User: What surface does this nanobody cover on its target, the glucitol/sorbitol-specific EIIA component of an actinomycete PTS system?

Target: MATVLWESEVTGVGADAGDLLEGGVLILFGEPVPDALAEVSVVHRLGGDDAVGASPEIAPGDEVHLAADVFTIDEVGEIANRNLADLGHIVVYVNSPDQALLPGAVKATGSDLAAPSVGDTISFVRP

Starting binder: EVQLVESGGGLVQPGGSLRLSCAASGRTKIVLFDGWFRQAPGKGRELVASISTILGRTYYPDSVEGRFTISRDNAKRMVYLQMNSLRAEDTAVYYCAAERVTKGRPILQYWGQGTQVTVSS

Modelled complex:
Amino acid sequence: MATVLWESEVTGVGADAGDLLEGGVLILFGEPVPDALAEVSVVHRLGGDDAVGASPEIAPGDEVHLAADVFTIDEVGEIANRNLADLGHIVVYVNSPDQALLPGAVKATGSDLAAPSVGDTISFVRP
Amino acid sequence: EVQLVESGGGLVQPGGSLRLSCAASGRTKIVLFDGWFRQAPGKGRELVASISTILGRTYYPDSVEGRFTISRDNAKRMVYLQMNSLRAEDTAVYYCAAERVTKGRPILQYWGQGTQVTVSS
């Protein structure tokens, strides 16, 4: 039985986020977001006090769901869960096996990243 | 291209102090993360301090909390690690690392070459 660990709704896609997504990098940031970060991020809003996953515990083997696209998490940085909880912020590197893991990031494998639309769901899921 | 260069390593007696510096060069659109890692012989690389650019929030693992302090001087493009009350187990190569967005590049991660810290009587 799959468990949704964290879930949010896309409210914006920064003007420069598309180039990063094409390069396999997704930067998530929850509202409120500084303008400079919004330009490079997929911006989202959690669903208030009843939001799923206010304290996420994402681990290797879990999945990132970006709309209908699914990516398997291979490695989780030491402060990724805290940043996601506190700021809605995480950096996801997709299909980059030679990339070092930095503390606020996860590394994942799947199809190529594509820009989501406003209103799409982003979630972390334990399959 | 972003380059990171560490300095300030050396030999110090137990209980002593050192200050490491990390000079950043190159054009950066935004800084997401600055941090210090260390690697002792035969061990994996471990995080010893980090600072989030957005909130200035710092993180330290238990092994160094209260003894190490990370700080940043944005005007000088410097990141520092103040290490106090040094112990033999702090002996390692210390690396600065950064996660930075640069124009036109999908590569975000940058690492210095390392500076040796040796704590010995």

Model: It covers a patch of helices, strands and loops, where hydrophobic side chains lie among charged and polar ones. All structures and outcomes here are computed, and none is confirmed by experiment. Numbering is sequential along each chain, not by an antibody scheme.

User: The first round mutates the binder's Ser52 to Glu in CDR2 and Arg105 to Leu in CDR3. Ser52 has no steady contact, and Arg105 grazes the target's Leu20. Is predicted binding gained or reduced?

Model: Gained, and both mutations carry forward. Glu52 brushes the target's Leu87, while Leu105 still only grazes Leu20. Such faint contacts don't explain the gain.

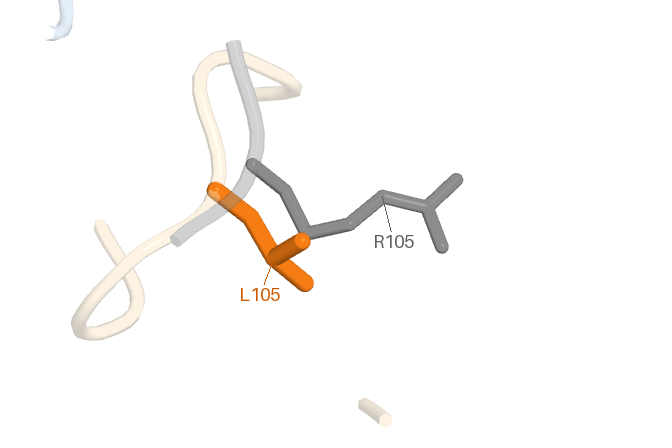
Arg105 to Leu, with no target residue near enough to draw; close-ups show old side chains in gray, new ones in orange and target residues in blue. Dashes in these pictures mark polar contacts in a single prediction; a bond that most other predictions lack is treated as absent in the text.

User: Next come Arg57 to His in CDR2 and Pro106 to Tyr in CDR3. Arg57 forms a salt bridge with the target's Asp86, near the like-charged Arg82, and Pro106 rests on its Gly23. Should this variant bind worse than the running best?

Model: Yes, it is predicted to bind worse. His57 hardly reaches Asp86, and Tyr106 just skims the target's Leu20. Shorter, mostly neutral histidine is probably a poor substitute in the salt bridge, though either mutation could be responsible.

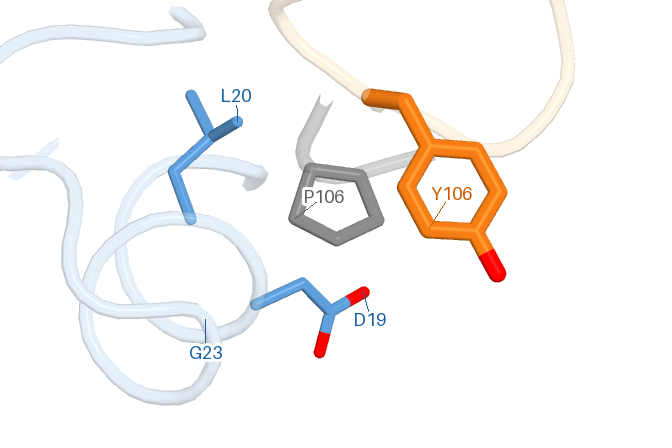
Pro106 to Tyr, beside the target's Asp19, Leu20 and Gly23.

User: Ser50 in CDR2 grazes the target's Ile79, while Glu99 in CDR3 hydrogen-bonds to its Tyr93 and meets Leu102. Following Ser50 to Phe and Glu99 to Trp, how does binding compare?

Model: It is predicted to be far worse, with no reliable pose to read contacts from. The bulky rings may not fit, and tryptophan cannot accept a hydrogen bond as glutamate does.

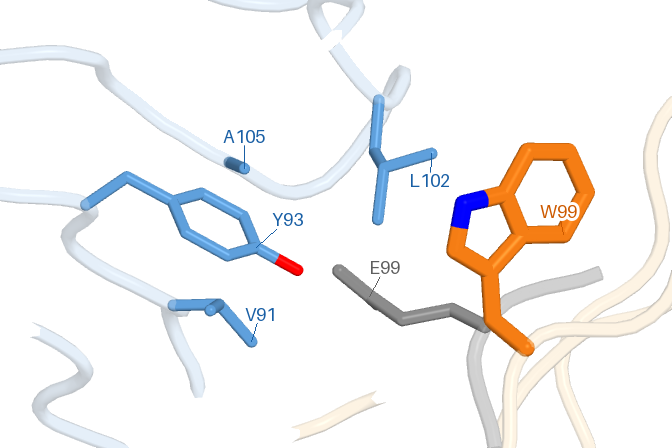
Glu99 to Trp, with the target's Val91, Tyr93, Leu102 and Ala105.

User: Leu55 in CDR2 lies against the target's Leu87. What's the verdict on Leu55 to Ile?

Model: Favourable: predicted binding improves, and Ile55 stays. It keeps Leu87 and adds the target's Phe29. Nearby, the binder's Glu52 gains a hydrogen bond to the target's Asn83, and its Ile54 reaches Pro34, although some packing elsewhere is lost. Branching closer to the backbone may seat the loop better on this hydrophobic patch.

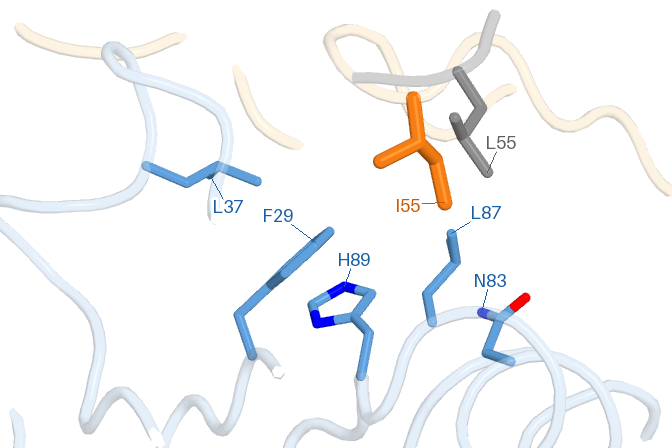
Leu55 to Ile, with the old binder laid onto the new pose, near the target's Phe29, Leu37 and Leu87.

User: This round combines Ser50 to Gln, Ile54 to Pro, Arg57 to Trp and Glu99 to Leu. On the target, Ser50 brushes Pro103, Ile54 covers Pro34, Ala36 and Leu37, Arg57 engages Ile79, Asn83 and Asp86, and Glu99 meets Tyr93 and Leu102. Does the grip weaken or strengthen?

Model: It weakens greatly in the prediction, and the binder cannot be placed with confidence. Polar anchors go while proline constrains CDR2, so no single cause stands out.

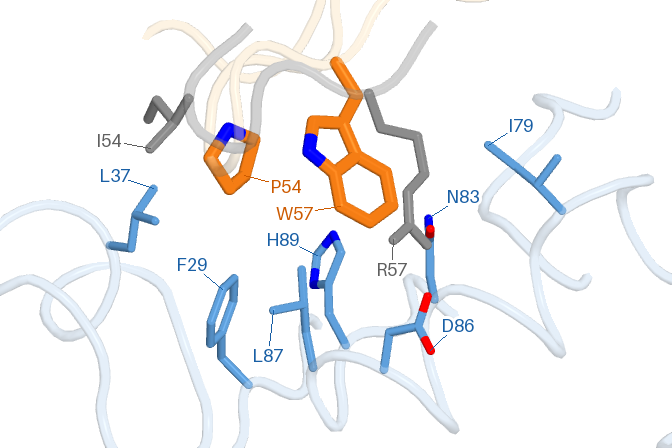
Arg57 to Trp and Ile54 to Pro, near the target's Phe29, Leu37, Asn83 and Asp86.

User: Is binding gained or reduced with Ile54 to Asn alone, where isoleucine covers the target's Pro34, Ala36 and Leu37?

Model: Sharply reduced, by prediction. Asn54 only brushes Leu37, and the binder's Ile55 loses the target's Phe29. A polar amide probably cannot replace isoleucine on these nonpolar side chains.

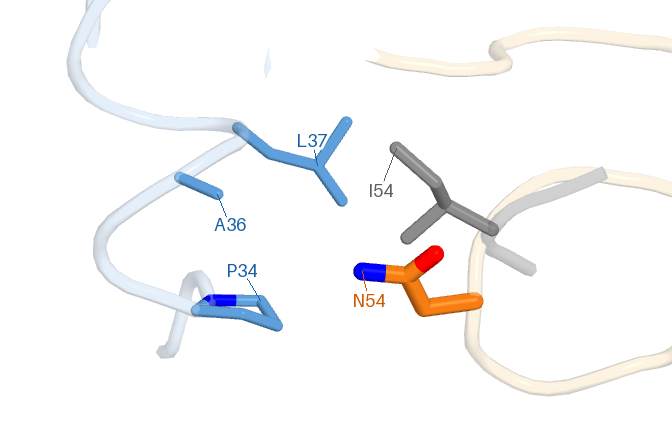
Ile54 to Asn, facing the target's Pro34, Ala36 and Leu37.

User: Ile30 in CDR1 touches the target's Val40, and Gln109 in CDR3 lies against its Gln99 and hydrogen-bonds to the Ala100 backbone. Should Ile30 to Leu with Gln109 to Leu bind worse than the running best?

Model: No, it is expected to bind better, and both are kept. Leu30 spans the target's Ala36 and Val40, whereas Leu109 gives up the hydrogen bond and makes only light contact. The binder's Ile107 settles against the target's Leu20 and Val25, while its Leu108 leaves Val25. The rearranged hydrophobic packing may outweigh the lost bond.

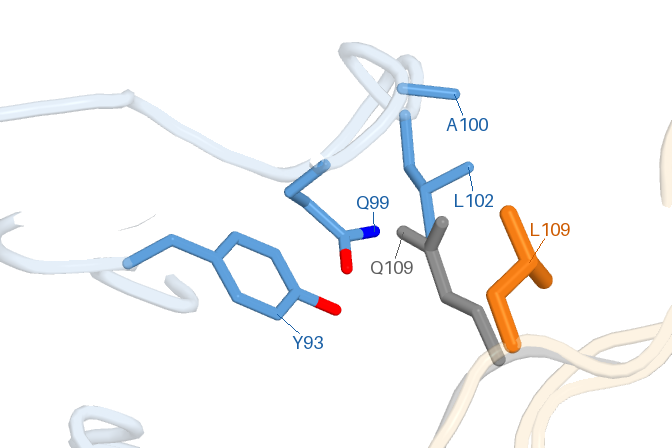
Gln109 to Leu, by the target's Tyr93, Gln99, Ala100 and Leu102.

User: Leu30 now touches the target's Ala36 and Val40, and Arg57 holds its Asn83 and Asp86 while lying along Ile79 and Arg82. Following Leu30 to Ile and Arg57 to Leu, how does the binder compare?

Model: Modelled binding is far worse, and no trustworthy pose emerges. Earlier designs tolerate Ile30, so suspicion falls on Leu57, which can form neither a salt bridge nor a side-chain hydrogen bond.

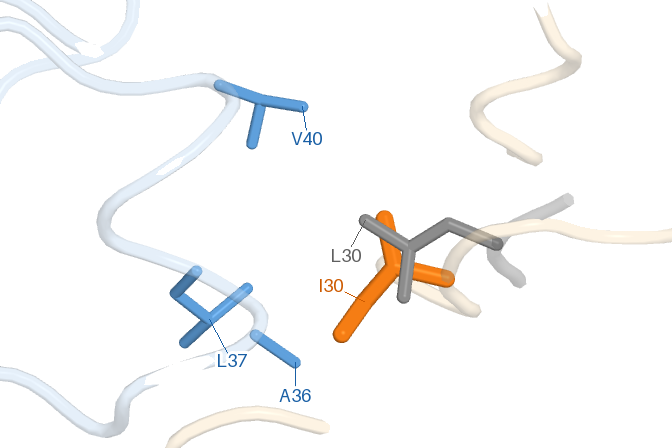
Leu30 to Ile, near the target's Ala36, Leu37 and Val40.

User: What's the verdict on Val31 to Pro in CDR1 with Arg57 to Tyr? Val31 has no steady contact, and Arg57 bonds to the target's Asn83 and Asp86.

Model: Unfavourable, with much weaker predicted binding. Tyr57 leans on Asn83 and hydrogen-bonds to Asp86, but a neutral hydroxyl may be worth less than a charge pair. Pro31 stays off the target, yet could distort its loop.

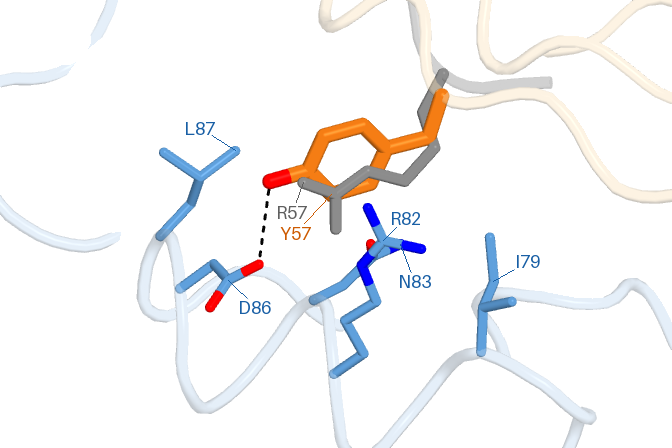
Arg57 to Tyr, among the target's Ile79, Arg82, Asn83, Asp86 and Leu87.

User: Now Ile54 to Asn comes with Val101 to Ile, Ile107 to Leu and Leu109 to Glu in CDR3. On the target, Ile54 covers Pro34, Ala36 and Leu37, Val101 has no steady partner, Ile107 meets Leu20 and Val25, and Leu109 skims Gln99, Ala100 and Leu102. Does the grip weaken or strengthen?

Model: The predicted grip weakens greatly. Ile101 reaches the target's Val40, Leu107 meets Val25 and Tyr93, and Glu109 hydrogen-bonds to Gln99 and the Ala100 backbone. But Asn54 has no steady contact and, given its earlier effect alone, is the likeliest cause.

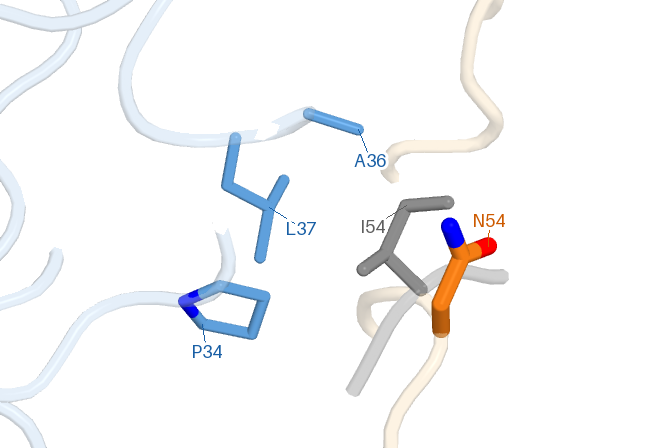
Ile54 to Asn in the combined variant, with the target's Pro34, Ala36 and Leu37.

User: Is binding gained or reduced with Ile54 to Asn alone, now that the running best carries Leu30 and Leu109? Ile54 still covers the same target patch.

Model: Reduced in the prediction, though less steeply than before. Asn54 keeps the target's Leu37 but loses Pro34 and Ala36, again suggesting that this spot needs hydrophobic cover.

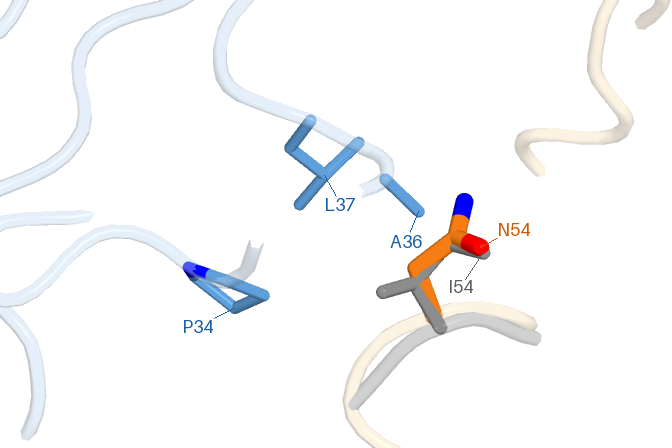
Ile54 to Asn on its own, beside the target's Pro34, Ala36 and Leu37.

User: Val101 has no steady target contact. Should Val101 to Ile alone bind worse than the running best?

Model: No, predicted binding is about the same, so Val101 remains. Ile101 reaches the target's Leu20 and Val40, but that extra contact apparently adds little.

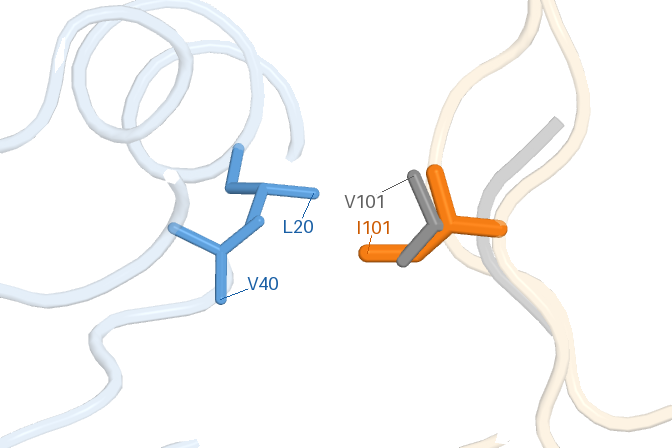
Val101 to Ile, with the target's Leu20 and Val40.

User: The next round has Thr53 to Val in CDR2, with Val101 to Ile, Gly104 to Arg and Ile107 to Leu in CDR3. Of these, only Ile107 steadily touches the target, at Leu20 and Val25. How does this binder compare?

Model: It is predicted to bind better, and all four carry forward. Leu107 keeps those partners, Ile101 meets the target's Leu20 and Val40, and Val53 and Arg104 make no lasting contact. Ile101 alone is neutral, so the others or the combination must matter, but the contacts don't show how.

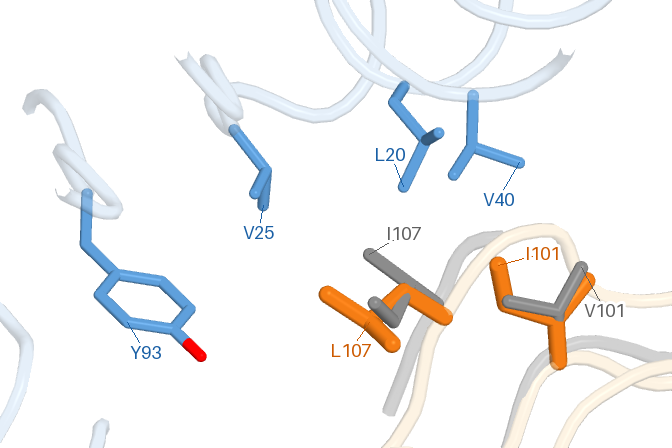
Ile107 to Leu and Val101 to Ile, with the target's Leu20, Val25, Val40 and Tyr93.

User: Phe33 in CDR1 rests on the target's Leu102 and Pro103, and Arg57 still bonds to its Asn83 and Asp86. What's the verdict on Phe33 to Val with Arg57 to Tyr?

Model: Unfavourable, with weaker computed binding. The smaller Val33 keeps only Leu102, and Tyr57 lies against the target's Asn83 and Leu87 without the polar bonds. Either loss could account for it.

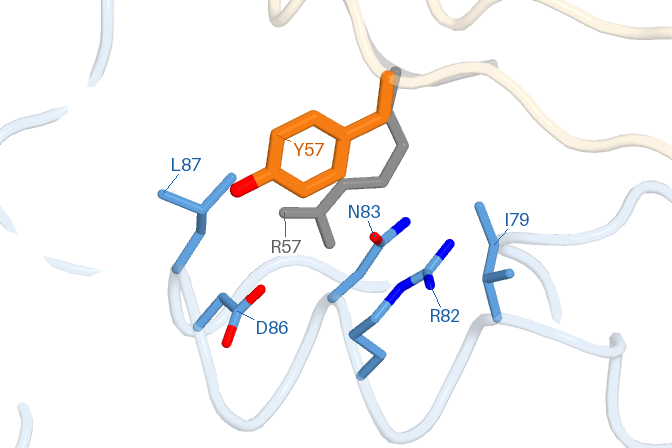
Arg57 to Tyr, near the target's Asn83, Asp86 and Leu87.

User: Do Arg57 to His and Glu99 to Lys weaken or strengthen the grip? Arg57 holds the target's Asn83 and Asp86, and Glu99 hydrogen-bonds to its Tyr93.

Model: They are predicted to weaken it greatly, leaving the pose unresolved. Histidine probably forfeits the salt bridge, while lysine swaps a hydrogen-bond acceptor for a positively charged donor.

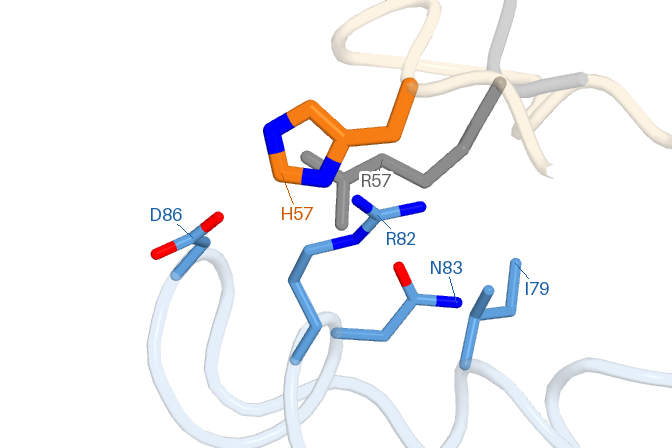
Arg57 to His, with the target's Ile79, Arg82, Asn83 and Asp86.

User: Ile101 sits against the target's Leu20 and Val40. Is binding gained or reduced with Ile101 to Arg?

Model: Neither; predicted binding is essentially unchanged, and Ile101 stays. Arg101 keeps Leu20, loses Val40 and forms salt bridges with the target's Asp16 and Asp19. These may be too exposed to water to add much.

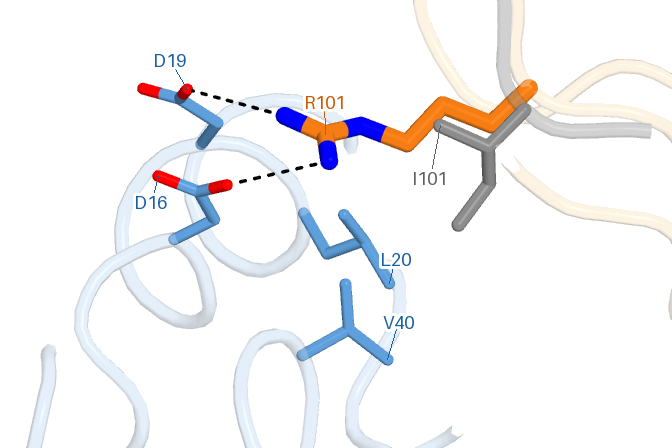
Ile101 to Arg, with the target's Asp16, Asp19, Leu20 and Val40.

User: Which design is best overall?

Model: The one carrying Leu30, Glu52, Val53, Ile55, Ile101, Arg104, Leu105, Leu107 and Leu109. It has a confidently modelled interface and is predicted to bind far better than the start.

Final binder: EVQLVESGGGLVQPGGSLRLSCAASGRTKLVLFDGWFRQAPGKGRELVASIEVIIGRTYYPDSVEGRFTISRDNAKRMVYLQMNSLRAEDTAVYYCAAERITKRLPLLLYWGQGTQVTVSS

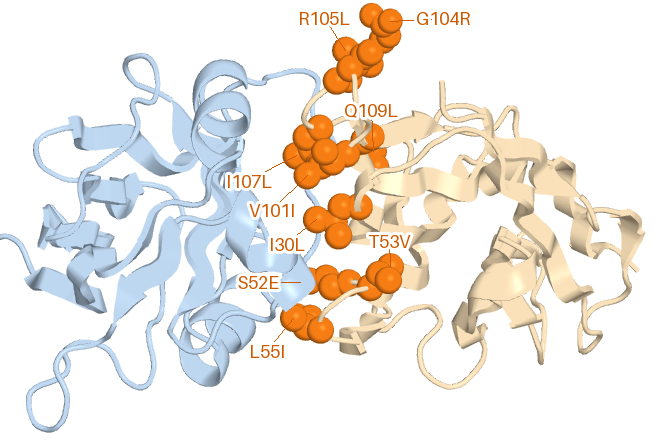
The final complex, with the target pale blue, the binder pale orange and side chains that differ from the start as orange spheres.

User: What does this target want from a binder?

Model: The predictions most clearly favor hydrophobic side chains in CDR2: Ile54 over the target's Pro34, Ala36 and Leu37, and Ile55 against its Phe29 and Leu87. Further nonpolar cover comes from the binder's Leu30 on the target's Val40, Phe33 on its Leu102 and Pro103, and Leu107 on its Leu20 and Val25.

They also favor keeping the binder's Arg57 for the target's Asn83 and Asp86, and Glu99 for its Tyr93. Every variant replacing either fares worse, though always with other mutations present. Binder position 101 accepts Val, Ile or Arg. The predictions argue against polar Asn at 54 and, less directly, against losing the charge at 57 or the acceptor at 99, or enlarging Ser50.